Working Out a Nanobody Interface on a DUF6915 Family Protein

How does a small binding domain hold a surface that is acidic in one place, greasy in another and studded with polar groups in between? That is the problem posed here by a DUF6915 family protein from Alphaproteobacteria. The acids invite positive charge or hydrogen bonds, the exposed aromatic rings invite flat or greasy partners, and the polar stretches ask for partners that leave no hydrogen-bonding group stranded. The binder is a nanobody, a single antibody domain that reaches its target mainly through three loops, CDR1, CDR2 and CDR3. Every statement about binding below is a forecast drawn from modelled structures; neither the complexes nor the outcomes have been measured.

The target chain, which may be one domain of a longer protein, reads: MAHCYYHAVSSARKWGGDPVEYQHLHDWFDESKMLLADFRHRALRHHAEGIWKLQQNFGTTLLLSTGRIVPVRLIGEQHVLEDLGRIPSFADWALRIQPERWMAPPSRIREVEVA

The starting nanobody reads: QVQLVETGGGSVQAGDSLTLSCAASERISSFYLMGWYRQVPGKEREPVAALYVKYDHANYADSVEGRFTISRDNAKNTMYLRMSSLKPEDTAVYYCAARRRGRGGGPEEYWGQGTQVTVSS

Residues are numbered sequentially along each chain as shown. In the starting model, CDR2 of the nanobody lies along the target's Val20, Glu21, Gln23 and Asp27, with the binder's Lys54 forming a salt bridge to Asp27. CDR1 contributes Tyr32, and CDR3 covers target residues from Trp28 and Glu31 to Gln56, Asn57 and Phe58. Each round below makes one or two mutations in the parent, meaning the best design so far, and a mutation is carried forward only if the prediction improves.

Suppose there is budget only for variants that improve binding. Does threonine in place of Tyr32 qualify? In the parent, this CDR1 tyrosine lies against His24 and Phe58 of the target. It doesn't qualify: predicted binding falls by a large margin, and the parent stays. The model no longer places the variant reliably, so there are no new contacts to read. A likely reason is that threonine is too small and lacks the aromatic ring that covers His24 and Phe58.

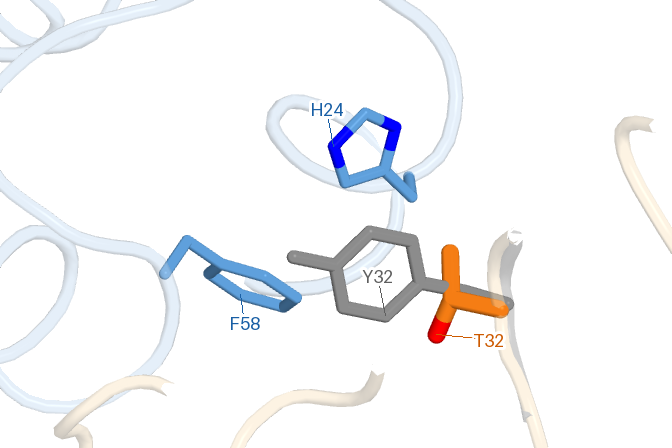
Threonine in place of the binder's Tyr32, laid onto the parent's pose, with the old side chain gray, the new one orange, and the target's His24 and Phe58 blue. In every panel, a dashed line is a polar contact in that particular model; some don't hold up in repeat predictions, and the text doesn't count them.

True or false: arginine in place of Tyr52, together with leucine in place of Arg101, would boost the binder's affinity. Tyr52, in CDR2, rests on the target's Val20 and Glu21. Arg101, in CDR3, forms a salt bridge with Glu31 and lies along Trp28, Asn57 and Phe58, although the target's Arg45 sits nearby with the same charge. False; the predicted loss is large, and the parent is kept. No dependable interface remains to inspect. Leucine cannot pair with Glu31, which probably contributes, but the two mutations arrive together and their effects cannot be separated.

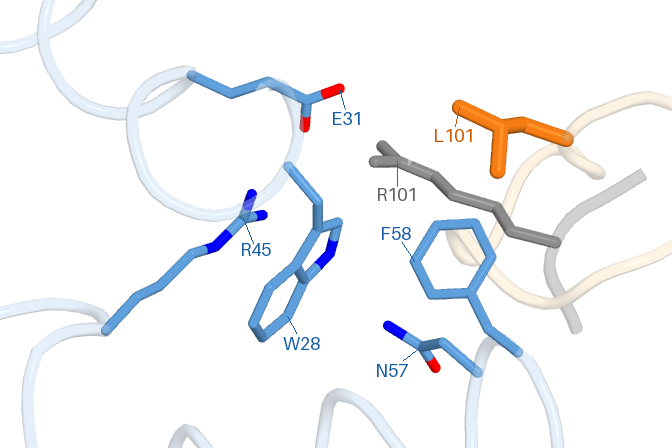
Leucine in place of the binder's Arg101, with the target's Trp28, Glu31, Arg45, Asn57 and Phe58.

Say what asparagine in place of Arg100 and valine in place of Arg103 do together to the interaction. Both arginines belong to CDR3 and have only light contacts: Arg100 with the target's Asn57, Arg103 with its Lys53 and Gln56. The pair loosens the predicted interaction severely, so the parent is unchanged. The variant has no trustworthy pose, and such slight contacts do not explain so large a drop. Valine may be poorly suited to polar neighbors such as Lys53 and Gln56, but either mutation could be responsible.

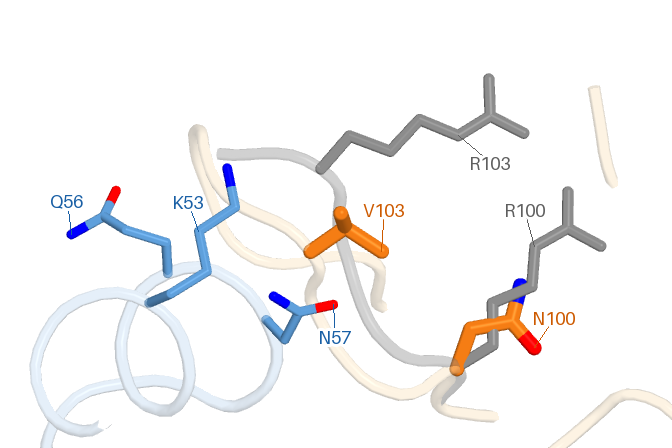
Valine in place of the binder's Arg103 and asparagine in place of Arg100, laid onto the parent's pose, with the target's Lys53, Gln56 and Asn57.

Does lysine in place of Gly106 confer improved recognition of the target? This CDR3 glycine has no side chain to offer; its backbone hydrogen-bonds with the backbone of the target's Gln56. No, predicted recognition worsens greatly, and the parent stands. The model finds no settled arrangement for the variant. Lysine also has a backbone, so the likelier problem is its long side chain, introduced where the two chains run close together.

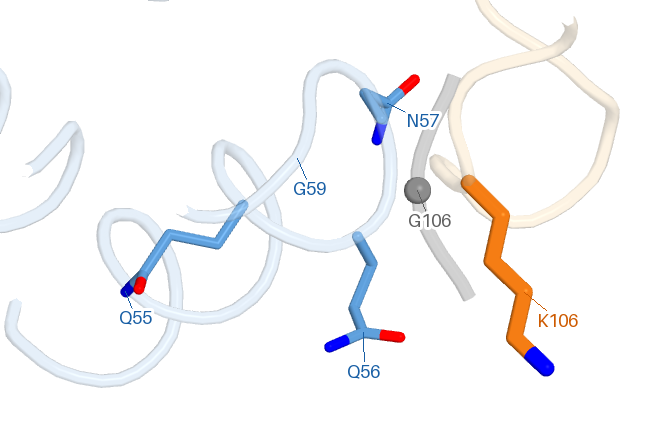
Lysine in place of the binder's Gly106, laid onto the parent's pose, with the target's Gln55, Gln56, Asn57 and Gly59.

Is isoleucine in place of Tyr55 a gain-of-affinity substitution? Tyr55 sits in CDR2, where it lies over the target's Val20 and Gln23 and hydrogen-bonds to Asp27. No, it is predicted to reduce affinity, again by a wide margin, so the parent remains. The variant's contacts cannot be read with confidence. Isoleucine could still offer a greasy surface to Val20, but its side chain cannot hydrogen-bond to Asp27, which is a plausible source of the loss.

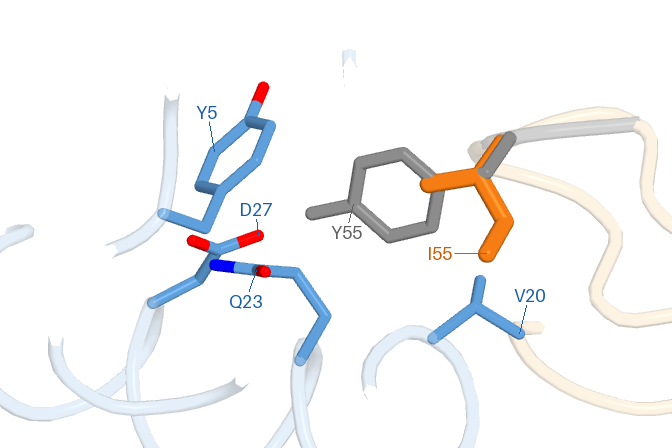
Isoleucine in place of the binder's Tyr55, laid onto the parent's pose, with the target's Tyr5, Val20, Gln23 and Asp27.

Does asparagine in place of Gly102 help or harm the binder? This glycine, in CDR3, pairs backbone to backbone with the target's Asn57 through a hydrogen bond. It harms, and badly, according to the prediction; the parent is retained. The new residue has no reliably modelled contacts. Asparagine is polar enough for these surroundings, so the added bulk is the more probable fault.

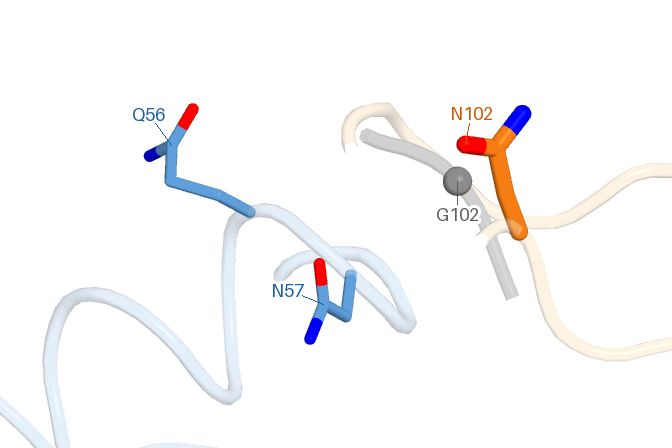
Asparagine in place of the binder's Gly102, with the target's Gln56 and Asn57.

With budget only for improvements, does threonine in place of Asn59 earn a place? Asn59, in CDR2, hydrogen-bonds to the target's Glu21 and rests against Ser65. It qualifies: predicted binding goes up, and this variant becomes the new parent. Thr59 now lies against Glu21 without the hydrogen bond. Elsewhere, Tyr52 and Tyr55 both reach the target's His24, while Arg101 gains a hydrogen bond to Asn57 in exchange for its looser packing there. Threonine's small, partly greasy side chain may let CDR2 settle more closely, though that is an inference from these shifts.

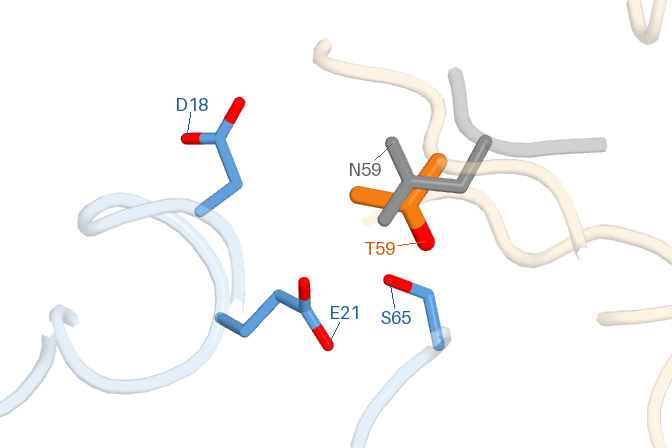
Threonine in place of the binder's Asn59, with the target's Asp18, Glu21 and Ser65.

True or false: glutamate in place of Leu33, combined with tyrosine in place of Arg101, would raise affinity. Leu33, in CDR1, has no steady contact with the target. Arg101 holds its salt bridge to Glu31, hydrogen-bonds to Asn57 and covers Phe58, still near Arg45. False; affinity is predicted to drop steeply, and the parent holds its place. No firm binding pose emerges. Tyrosine cannot replace the positive charge facing Glu31, a likely part of the trouble, but the contribution of Glu33 is not isolated.

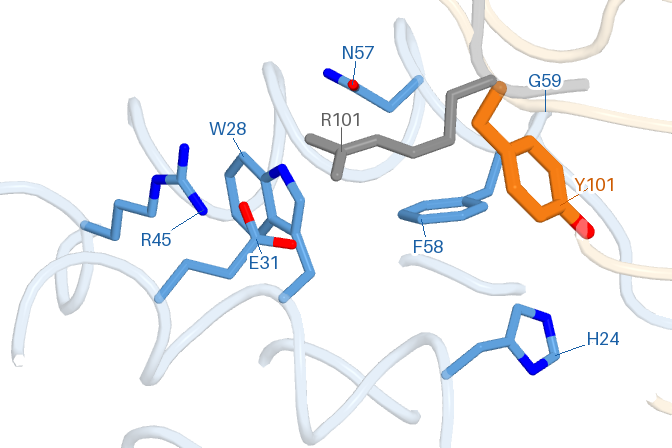
Tyrosine in place of the binder's Arg101, laid onto the parent's pose, with the target's His24, Trp28, Glu31, Arg45, Asn57, Phe58 and Gly59.

Say what leucine in place of Tyr32 does to the interaction. The tyrosine still lies against His24 and Phe58. The mutation loosens the predicted interaction markedly, and the parent is not replaced. This time the contacts can be read: Leu32 touches the same two target residues, Arg101 regains packing against Asn57, and Tyr52 loses His24. Those changes alone hardly account for the size of the drop. Leucine is greasy but has neither an aromatic ring nor a hydroxyl group, and that difference may matter here.

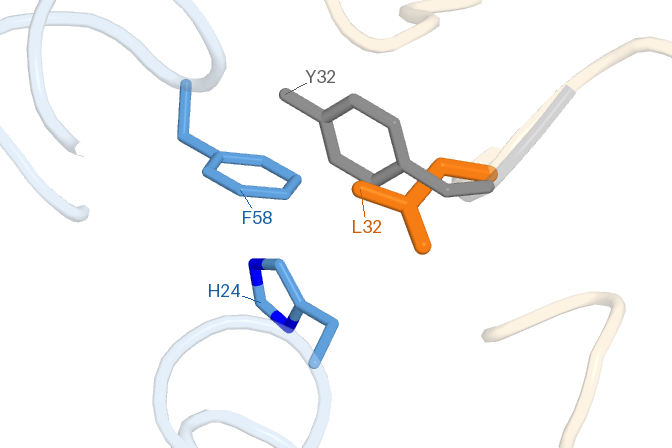
Leucine in place of the binder's Tyr32, with the target's His24 and Phe58.

Does histidine in place of Tyr52 improve recognition of the target? The CDR2 tyrosine now rests on Val20, Glu21 and His24. Yes, recognition is predicted to improve, and the variant is the new parent. His52 keeps Val20 and Glu21 but gives up His24, while Thr59 gains contact with Asp18. Histidine is a smaller, more polar aromatic residue than tyrosine, which may suit a position shared by greasy Val20 and acidic Glu21.

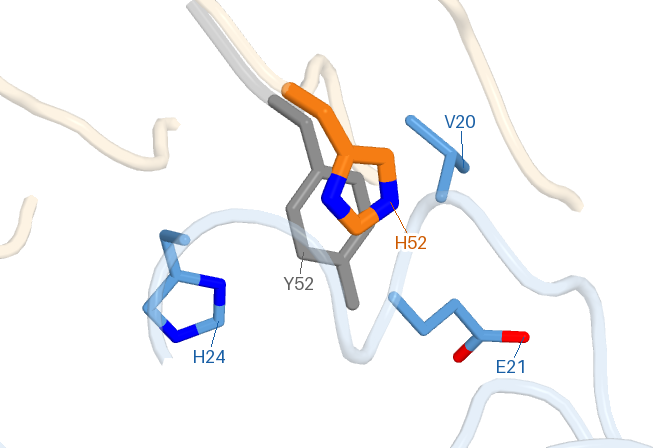
Histidine in place of the binder's Tyr52, with the target's Val20, Glu21 and His24.

Is phenylalanine in place of Tyr32 a gain-of-affinity substitution? It removes only the hydroxyl group from the residue that covers His24 and Phe58. No, affinity is predicted to fall, plainly though not drastically, and the parent stays. Phe32 keeps both contacts. Arg99 picks up a hydrogen bond to the backbone of the target's Phe58, while His57 loses one to Asp18. The ring alone seems insufficient, so the hydroxyl probably has some value, although no direct contact shows what it does.

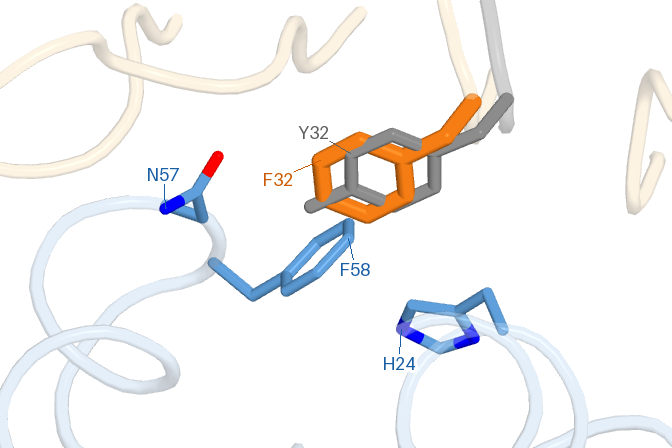
Phenylalanine in place of the binder's Tyr32, with the target's His24, Asn57 and Phe58.

Tell me plainly whether tyrosine in place of Gly102 helps or harms. The glycine still makes its backbone-to-backbone hydrogen bond with Asn57. It harms: the computed loss is large, and the parent is left as it was. The model offers no dependable position for Tyr102. An aromatic side chain might seem welcome near Phe58, but its size is probably a burden where the parent has no side chain at all.

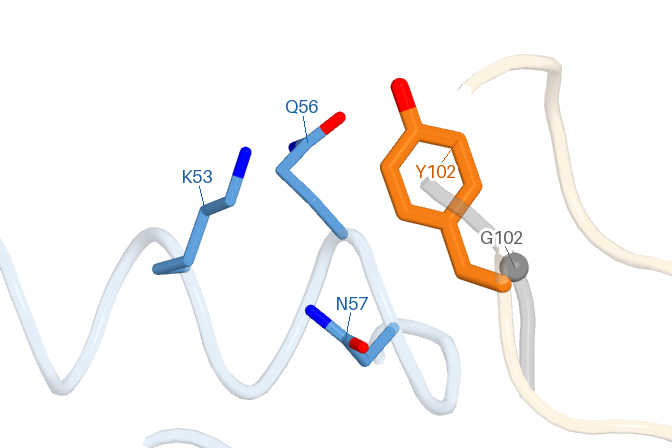
Tyrosine in place of the binder's Gly102, laid onto the parent's pose, with the target's Lys53, Gln56 and Asn57.

If only improvements can be funded, should alanine in place of Pro107 be among them? This CDR3 proline lies against the target's Phe58. It doesn't qualify; predicted binding is about level, so the mutation is not carried forward. Ala107 still touches Phe58. Pro47, in the framework, gains contact with Gly67, and His57 loses its hydrogen bond to Asp18. A small greasy residue appears to be enough here, and those two distant changes come with no clear net effect.

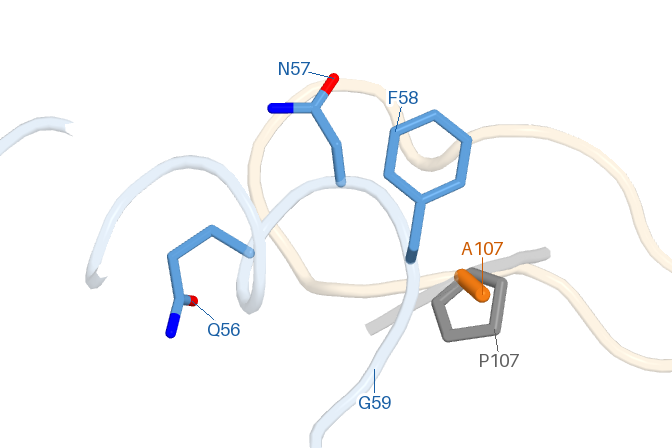
Alanine in place of the binder's Pro107, with the target's Gln56, Asn57, Phe58 and Gly59.

True or false: phenylalanine in place of Tyr32, paired with tryptophan in place of Arg101, would boost affinity. Tyr32 covers His24 and Phe58; Arg101 pairs with Glu31, hydrogen-bonds to Asn57 and lies along Asn57 and Phe58. False; a large loss is predicted, and the parent survives. No confident contacts can be assigned. Phenylalanine alone, tried in this same parent, costs less, so tryptophan probably adds to the harm. It is large and aromatic but has no positive charge for Glu31.

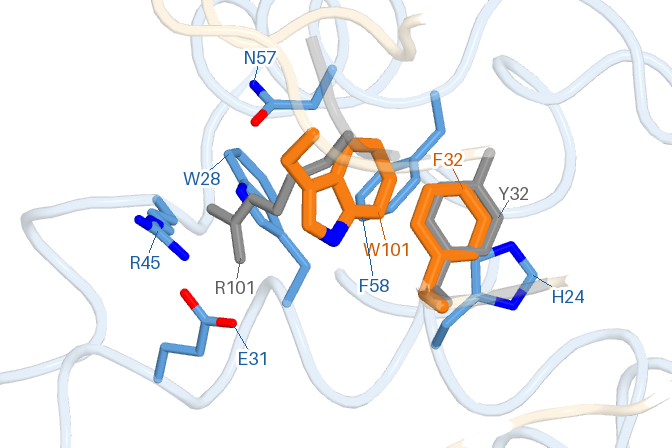
Tryptophan in place of the binder's Arg101 and phenylalanine in place of Tyr32, laid onto the parent's pose, with the target's His24, Trp28, Glu31, Arg45, Asn57 and Phe58.

Say what alanine in place of Arg100 and leucine in place of Gly102 do to the interaction. Arg100 now has no steady contact with the target, while Gly102 keeps its backbone pairing with Asn57. Together they loosen the predicted interaction greatly, and the parent does not change. The modelled interface cannot be trusted. Leucine's bulk at 102 is a reasonable suspect, given the outcomes with asparagine and tyrosine there, but the loss of Arg100 may also play a part.

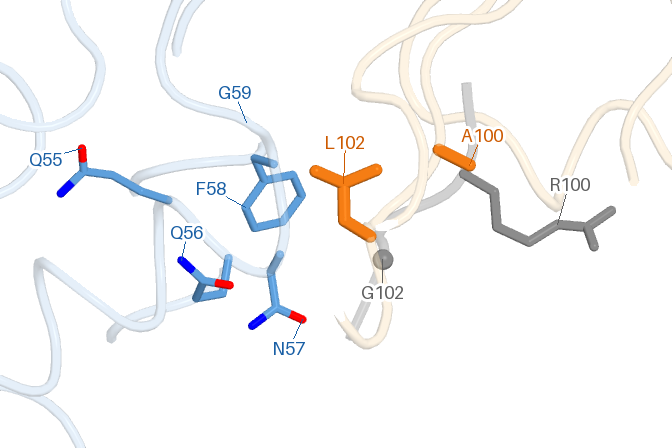
Leucine in place of the binder's Gly102 and alanine in place of Arg100, with the target's Gln55, Gln56, Asn57, Phe58 and Gly59.

Does alanine in place of Gly106 confer improved recognition? It adds the smallest possible side chain to a residue whose backbone pairs with that of Gln56. No, recognition is predicted to worsen greatly, and the parent is kept. The variant has no settled pose. Since alanine is neither charged nor long, lysine's earlier failure need not rest on those features; the site probably has little tolerance for any side chain.

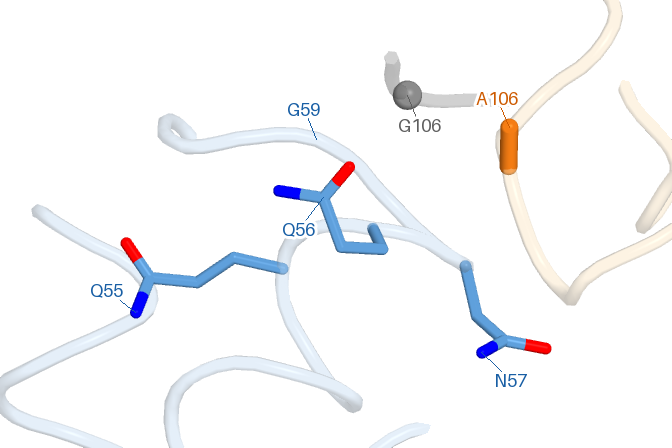
Alanine in place of the binder's Gly106, laid onto the parent's pose, with the target's Gln55, Gln56, Asn57 and Gly59.

Is the pair of lysine in place of Arg99 and serine in place of Arg103 a gain-of-affinity change? Both positions are in CDR3. Arg99 has no steady contact with the target, and Arg103 only grazes Lys53 and Gln56. Yes, affinity is predicted to improve, and the double variant becomes the parent. Lys99 still has no steady contact, and Ser103 keeps just a light touch on Gln56. Pro47 gains Gly67, but the same gain accompanies a level result with Ala107, so it explains little. Removing a positive charge near the target's Lys53 may help, though the two mutations are not separated.

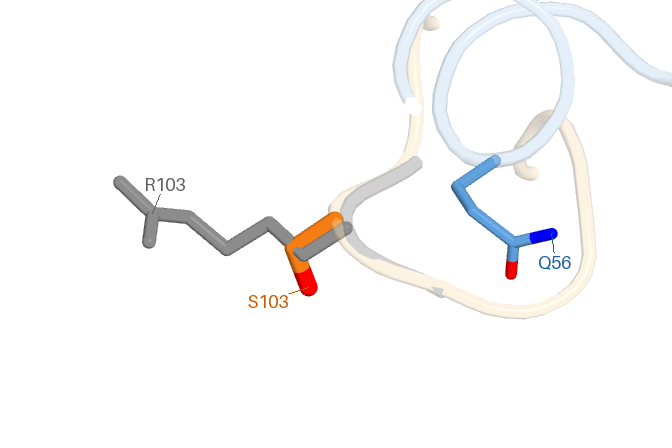
Serine in place of the binder's Arg103, with the target's Gln56.

The best design overall is therefore the one that carries histidine at 52, threonine at 59, lysine at 99 and serine at 103. It is predicted to bind far better than the starting nanobody, and its modelled interface is confident.

The final nanobody reads: QVQLVETGGGSVQAGDSLTLSCAASERISSFYLMGWYRQVPGKEREPVAALHVKYDHATYADSVEGRFTISRDNAKNTMYLRMSSLKPEDTAVYYCAAKRRGSGGGPEEYWGQGTQVTVSS

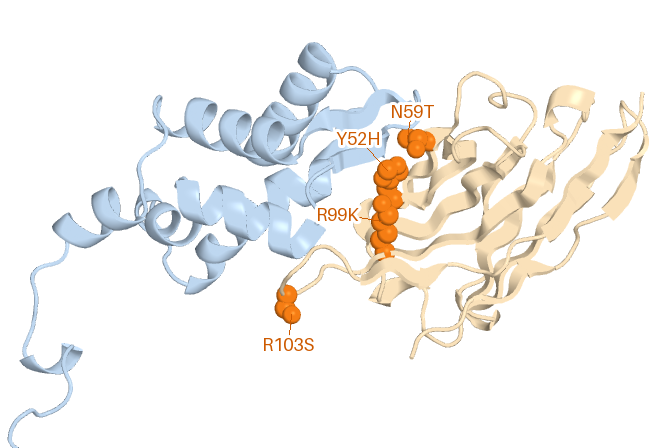
The whole final complex, with the target in pale blue, the binder in pale orange, and the side chains that differ from the start as orange spheres.

What, then, does this target want from a binder? At position 32, facing His24 and Phe58, the predictions favor tyrosine. Phenylalanine costs something and leucine or threonine far more, so both the ring and its hydroxyl appear worth keeping.

CDR2 needs side chains that suit a mixture of acidic and greasy surface. Histidine at 52 is favored over tyrosine beside Val20 and Glu21, while arginine there is tested only alongside the loss of Arg101 and remains unresolved. Threonine at 59 is favored over asparagine. Tyrosine at 55 combines contact with Val20, Gln23 and His24 with hydrogen bonds to Asp27 and the backbone of His24; isoleucine is a poor substitute. Lys54, with its salt bridge to Asp27, and His57, with its hydrogen bond to Asp18, look useful in the final model, but neither has been mutated.

In CDR3, position 101 appears to want a positive side chain for Glu31 that can also reach Asn57 and Phe58. Leucine, tyrosine and tryptophan all accompany large predicted losses, although always with a second mutation. Glycines 102 and 106 are best left alone: their backbones pair with Asn57 and Gln56, and every side chain tried at either position goes with a large loss, the leucine at 102 in company with another change. Position 107 is more forgiving, since alanine does about as well as proline against Phe58.

The arginines at the edge of CDR3 call for more caution. Lysine at 99 with serine at 103 is favored as a pair, whereas valine at 103 appears only in a failing pair with asparagine at 100. Changes at 100 have been tried only in company, so its own role is open. Overall, the predictions favor keeping the tyrosines at 32 and 55, the positive charge at 101 and the bare glycine backbones, and seeking gains through modest changes in size and polarity around them.